The target is the phosphocarrier protein HPr from Vallitalea.

Target sequence: MINMLIKEVVLKYDFHARPCAYFVNQASKFQSSITIIAEDKSVNAKSIISVLTSELVKDDRIKIIIDGIDENKAMQKLMHLIQDPLEKDW

Starting minibinder: SKAAELRDEILAANVPGLAGVVENPDGTLTPAFLDEDPQGRKEVVLVPVDDDGNDLDFVVVDVSERRIRFPGAVAEVDDDDTVHLYSDAELLQ

Folding the sequences together gives this model.
């Protein structure tokens, strides 16, 4: 029985240092494990070095896997960050 | 030291945007990343990392002032947009 959330999403902007830092910081506030799958590579969404090294750019198709007690809140927050420009213009 | 070894590993990974890594006096590291805000102003994104490798709260500094103080260190930007990070221990010399 699967006890995790998986969603596929297309990025709306490039994950350069500042938007990446914000995303990672927000992901780190959740207890759940959060993994990004990009081109078959697993990326720890709570590590800026891991996310930057994956070189995520606009129009990339990724999967987000979230597993934990707060997985629903985490998925809602992170989908918002990915599909809508961050609360501030970049 | 362990921090120096981790710093060398981070530098060797060729992380996009990495401008440098500061070894803080408490033995932790602060990777620094060069970026630009939407108006094209240069900024540095600082992401301290604890002993266990966890990213801590990040700090964004505007480098238009060329010298920015943040907890535990100072960041300076030279004419080449290279960031120099000075820990509090280095500043006490």
């Amino acid at each position: 029985m699967i006890n995790m959330l998986i969603k596929e999403v297309v990025l709306k902007y490039d994950f350069h240092a500042r938007p990446c830092a914000y995303f990672v910081n927000q992901a780190s506030k959740f207890q759940s494990s959060i993994t990004i799958i990009a081109e078959d590579k697993s990326v720890n969404a709570k590590s800026i070095i891991s996310v930057l090294t994956s070189e995520l750019v606009k129009d990339d198709r990724i999967k987000i896997i979230i597993d934990g007690i707060d997985e629903n809140k985490a998925m809602q927050k992170l989908m918002h960050l990915i599909q809508d420009p961050l609360e501030k213009d970049w | 030291s362990k921090a120096a070894e981790l710093r060398d590993e981070i530098l060797a990974a060729n992380v996009p945007g990495l401008a440098g890594v500061v070894e803080n006096p408490d033995g932790t590291l602060t990777p620094a990343f060069l970026d630009e805000d939407p108006q094209g102003r240069k900024e540095v994104v600082l992401v301290p990392v604890d002993d266990d490798g966890n990213d801590l709260d990040f700090v964004v500094v505007d480098v238009s002032e060329r010298r920015i103080r943040f907890p535990g260190a100072v960041a300076e930007v030279d004419d080449d947009d290279t960031v120099h990070l000075y820990s509090d221990a280095e500043l006490l010399q």

All structures and outcomes below were predicted by a structural model and have not been verified by measurement.

The first variant, D35S/P38I, replaced the binder's strand residue D35, which hydrogen-bonded to target H16 and the backbone of A17 and R18, and its loop residue P38, which lay against target D89 and W90. Predicted affinity fell sharply, and the starting design remained the running best. The model could not place the variant reliably, perhaps because serine was too short to replace the aspartate's bonds.

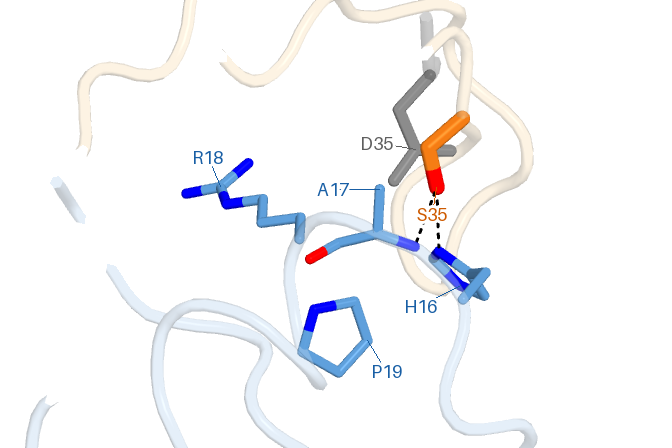
D35S beside target H16, A17 and R18, with the old side chain gray, the new one orange and target residues blue. The close-ups each come from a single predicted structure, whose polar contacts are dashed; a bond that most other predictions lack is treated as absent in the text.

P38D/D55L changed that proline again, along with loop residue D55, which touched target S47 and bonded to the backbone of I48. This variant came out ahead in the prediction and became the running best. D38 formed a salt bridge with target K88, while L55 nestled against target V24, N25 and I48. Either the charge pair or the burial of nonpolar surface could have been responsible.

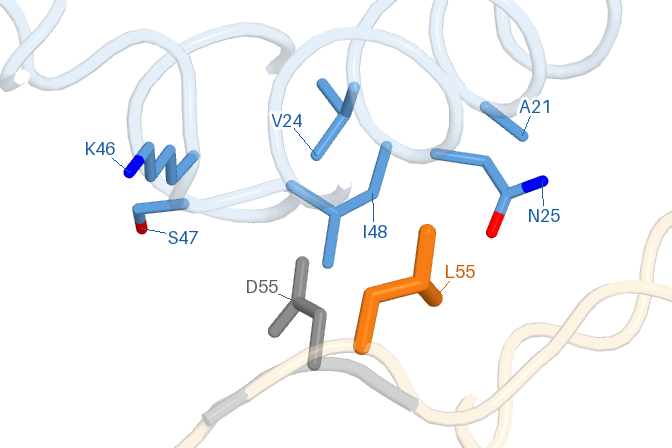
D55L among target V24, N25, S47 and I48.

P31L/V49A altered two strand positions: P31 had no lasting contact, and V49 only grazed target I48. Predicted affinity was essentially unchanged, so neither change was kept. L31 reached target I49 and A49 lost touch, possibly an even trade.

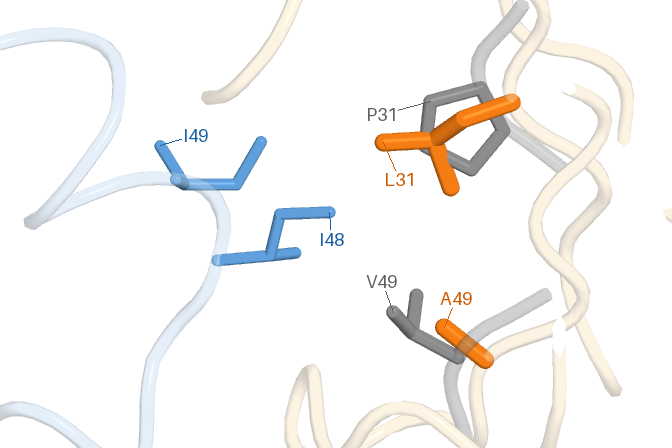
P31L/V49A near target I48 and I49.

D35S/E36R/D38N/V60K replaced the aspartates facing target H16 and K88, plus two strand residues: E36, which brushed target H16, and V60, which rested on target R18. The modelled interaction got much weaker. S35 lost the hydrogen bonds, R36 hardly reached the target, N38 traded its salt bridge for a backbone bond to target E87, and K60 put positive charge beside target R18. Lost bonds and repulsion probably acted together.

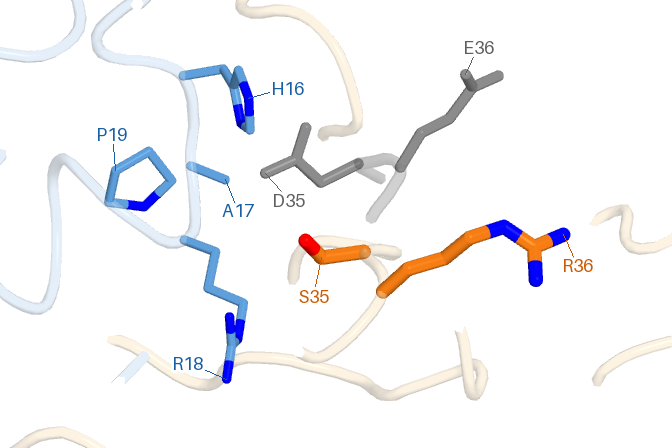
D35S/E36R beside target H16, A17 and R18.

D35E/F58Y lengthened the hydrogen-bonding acid and added a hydroxyl to loop residue F58, which covered target A21, Y22 and N25. The prediction stayed about level, and the running best stood. Both new residues reproduced the old contacts, suggesting that the carboxylate and the ring mattered more than exact size.

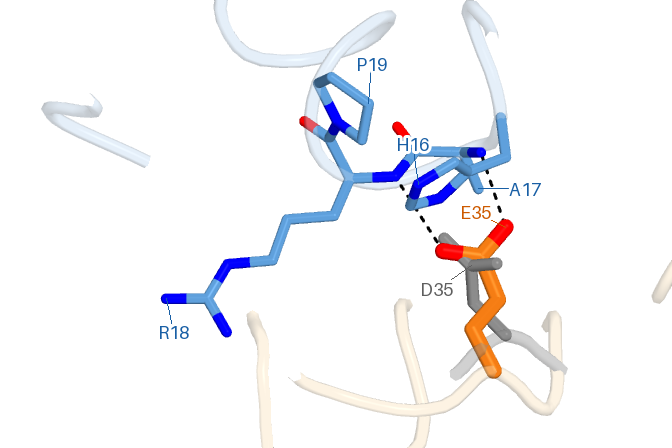
D35E with target H16, A17 and R18.

In I10F/E43Q, the old helix residue I10 had touched target I49, and strand residue E43 had formed a salt bridge with target R18. Predicted affinity decreased. F10 still met target I49, but Q43 offered the arginine only a neutral hydrogen bond, and binder L55 lost target I48. The missing charge or the bulkier ring may have been the cost.

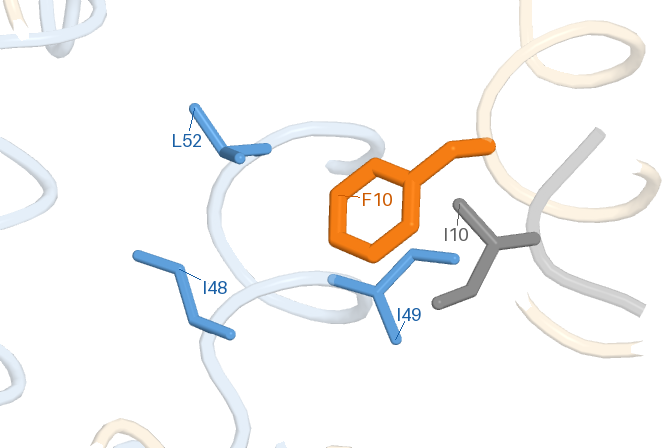
I10F near target I48, I49 and L52.

D35I/E43K removed both acids that engaged the target's H16 to R18 segment. By the model, this variant was far less likely to bind, and no reliable arrangement emerged. Isoleucine's side chain cannot hydrogen-bond, and lysine would presumably repel target R18.

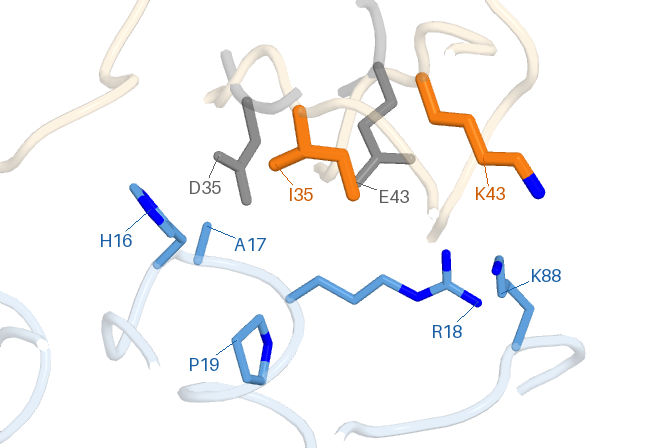
D35I/E43K around target H16, A17, R18 and K88.

P16K/D38W changed two loop residues, P16 against target E55 and D38 paired with target K88. It came out far behind in the prediction. Its placement was too uncertain for contacts to explain why, although tryptophan could not have kept the salt bridge.

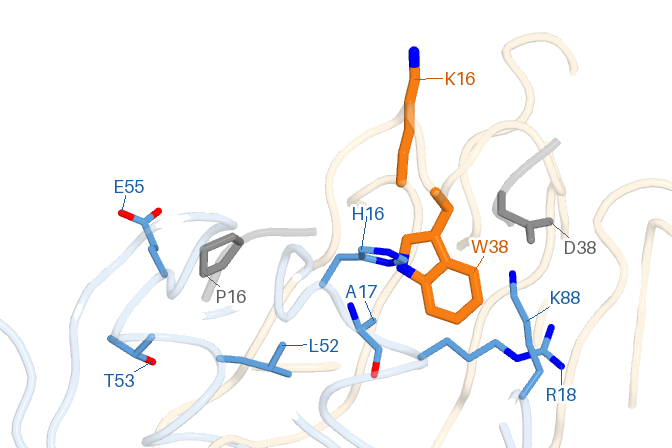
P16K/D38W laid onto the earlier design's pose, near target E55 and K88.

V22R/D35E/L55M/F58L combined a change at noncontacting strand residue V22 and the longer acid at 35 with replacements for L55 and F58, which together covered target A21, Y22, V24, N25 and I48. Predicted affinity fell. R22 stayed out of contact, E35 kept its bonds and M55 added target A21, but L58 no longer reached target N25. Losing the broad ring was one plausible cause.

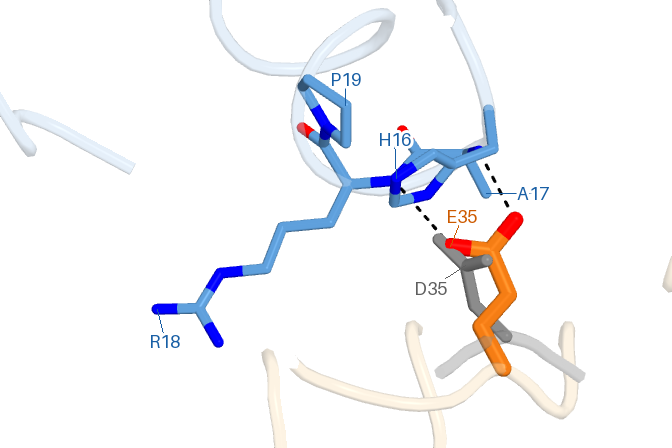
D35E facing target H16, A17 and R18.

L6F/L18F/P31L/F58Y changed three residues without steady contacts, in a helix, a loop and a strand respectively, plus the ring over target A21, Y22 and N25. The modelled interaction got stronger, making this the running best. F6 took over from binder I10 against target I49, L31 brushed target I49 and L52, F18 made no contact, and Y58 kept the ring's partners. Binder G53 also gained a backbone-to-backbone bond with target I48. Since P31L and F58Y had appeared in neutral variants, F6 was a plausible contributor, though it was not tested alone.

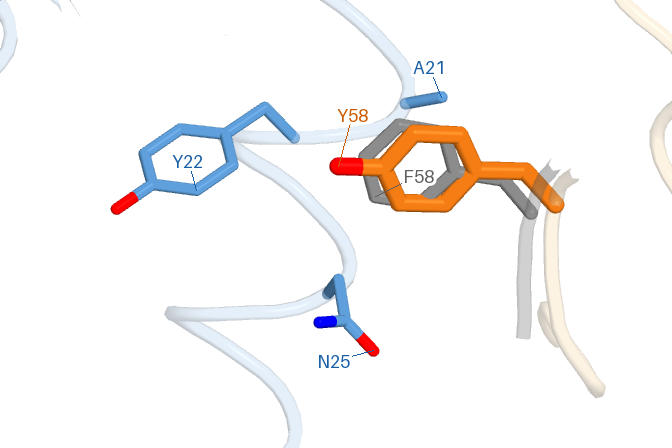
F58Y against target A21, Y22 and N25.

I10L/G72N exchanged I10, by now only skimming target I49 and T53, and loop residue G72, which had no target contact. Predicted affinity rose, and both changes joined the running best. L10 settled against target I49 and L52, while N72 remained out of contact. Leucine's different branching probably fitted this nonpolar patch better.

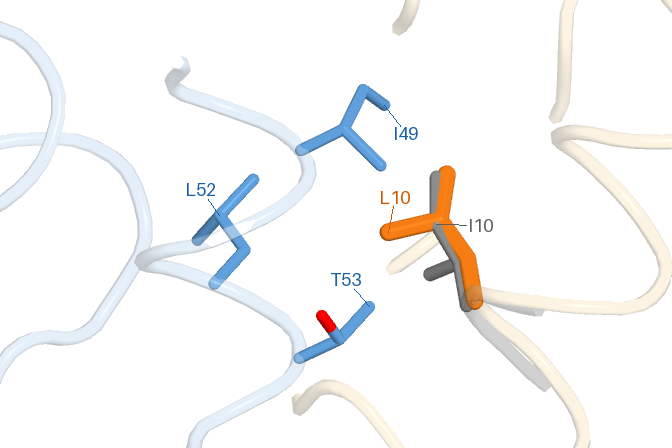
I10L beside target I49, L52 and T53.

F6L/E43A/L55E/Y58F altered F6 on target I49, E43 on target R18, and the loop pair spanning target A21, Y22, V24, N25 and I48. Predicted affinity decreased steeply. The binder shifted, L6 lost contact and A43 could form no salt bridge. E55 bonded to target S47 and the backbone of I48 and I49, while F58 moved toward target V24 and I48. The new bonds apparently did not repay the lost packing and charge pairing.

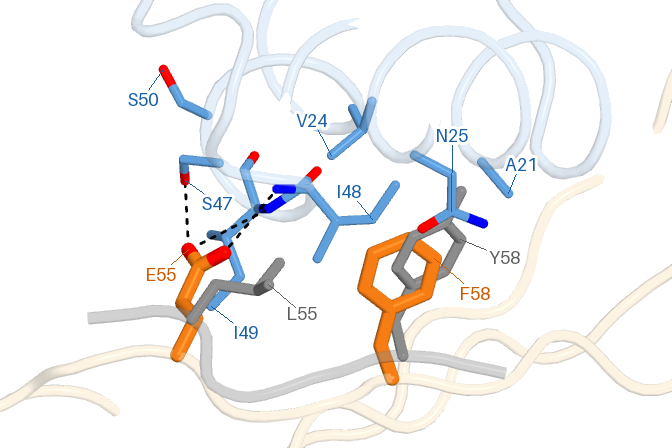
L55E/Y58F near target A21, V24, S47 and I48, with the two binders superimposed.

L10F/D38E enlarged both the leucine on target I49 and L52 and the acid paired with target K88. The variant came out behind in the prediction. F10 added target T53, but E38 lost the salt bridge, suggesting that charge alone was not enough there. The larger ring may also have fitted less well.

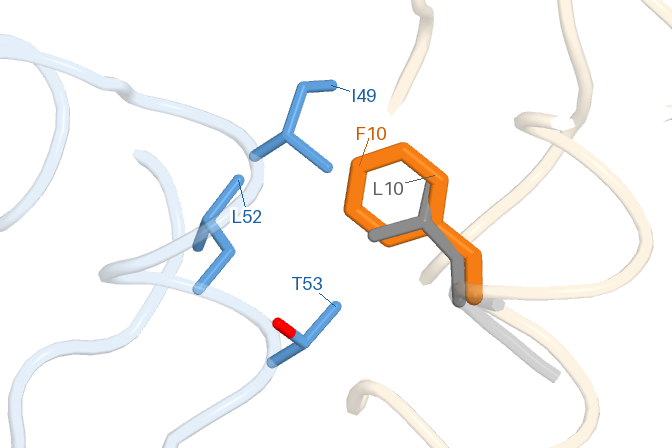
L10F with target I49, L52 and T53.

F6I/A13G/E43D/L55Y changed the helix residues on target I49 and T53, the acid on target R18, and the leucine between target V24 and I48. The modelled interaction weakened greatly. In a shifted arrangement, I6 scarcely touched the target and G13 lost contact, although D43 kept the salt bridge. Y55 left target A21 and N25 for K46 and S47. Its bulk and the reduced helix packing may together have displaced the binder.

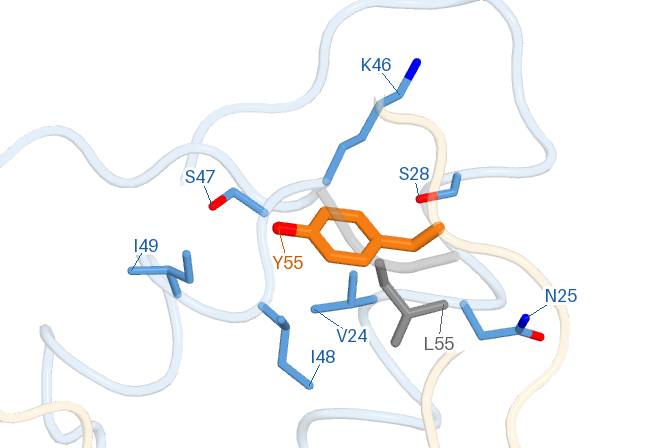
L55Y among target V24, K46, S47 and I48.

L10W/G53L replaced the leucine on target I49 and L52 and the loop glycine whose backbone bonded to target I48. Binding became less likely, by the model. W10 held only target I49, L53 lost the backbone bond, and binder F6, A13 and D38 lost their partners. Crowding at either changed position could account for this.

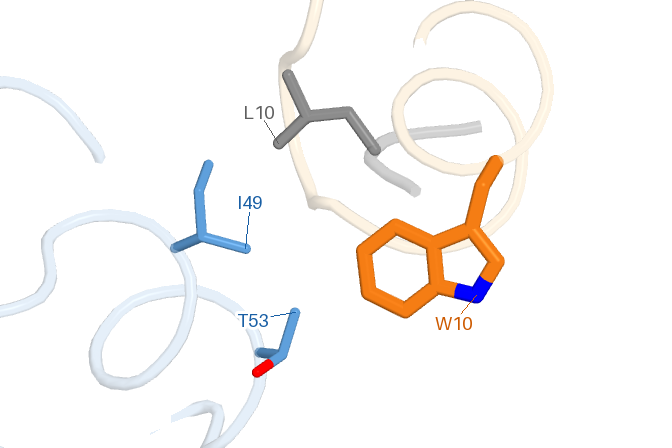
L10W near target I49 and T53, with the two binders superimposed.

D38Y/V45E changed the partner of target K88 and strand residue V45, which sat on target A17 and R18. Predicted affinity fell a long way. Y38 made no steady contact, and E45 touched target R18 without forming a salt bridge. Binder D35 also lost its bond to target A17, so the added acid may have disturbed that neighbouring site.

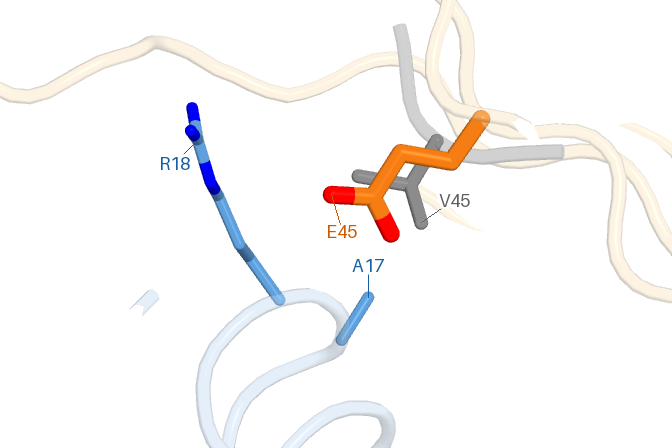
V45E beside target A17 and R18.

R7L/D35E/N54E/L55M involved noncontacting helix residue R7, the acid at target H16, loop residue N54, which grazed target N44, K46 and S47, and the leucine between target V24 and I48. The modelled interaction got weaker. E35 and M55 preserved the old contacts, L7 made none and E54 remained marginal, so the contacts offered no clear explanation.

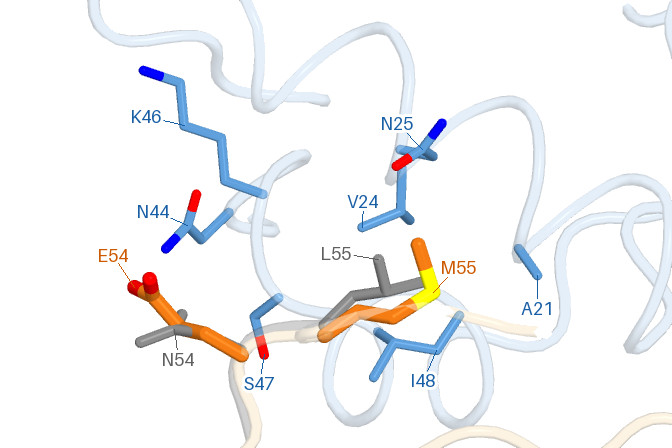
N54E/L55M near target V24, N25, N44, K46 and I48.

The best design overall came from I10L/G72N and carried L6F/I10L/L18F/P31L/P38D/D55L/F58Y/G72N. It came out far ahead of the start in the prediction, with a confidently modelled interface.

Its sequence: SKAAEFRDELLAANVPGFAGVVENPDGTLTLAFLDEDDQGRKEVVLVPVDDDGNLLDYVVVDVSERRIRFPNAVAEVDDDDTVHLYSDAELLQ

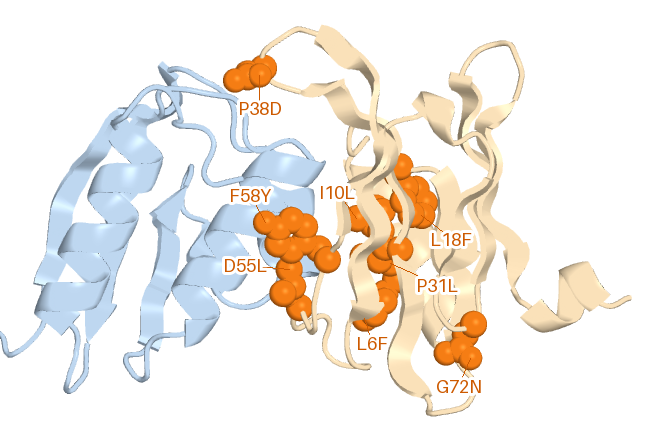
The whole complex, with the target pale blue, the binder pale orange and the changed side chains as orange spheres.

Against this target, the predictions favor a few precisely placed acids beside a broad nonpolar surface. Binder position 35 calls for aspartate or glutamate to engage target H16 and the backbone of A17 and R18, while E43 pairs with target R18 and D38 with target K88. For packing, they favor leucine at 55 and an aromatic ring at 58 across target A21, Y22, V24, N25 and I48. Binder F6, L10, A13, V15 and L31 cover target I49, L52 and T53, binder F33, V45 and V60 support the site around target A17 and R18, and binder G53 bonds to the backbone of target I48.

Because changes always came in groups, the warnings are inferences. The predictions disfavor removing those acids, placing positive charge near target R18, adding an acid at binder position 45 or 55, and putting large rings at 10, 38 or 55.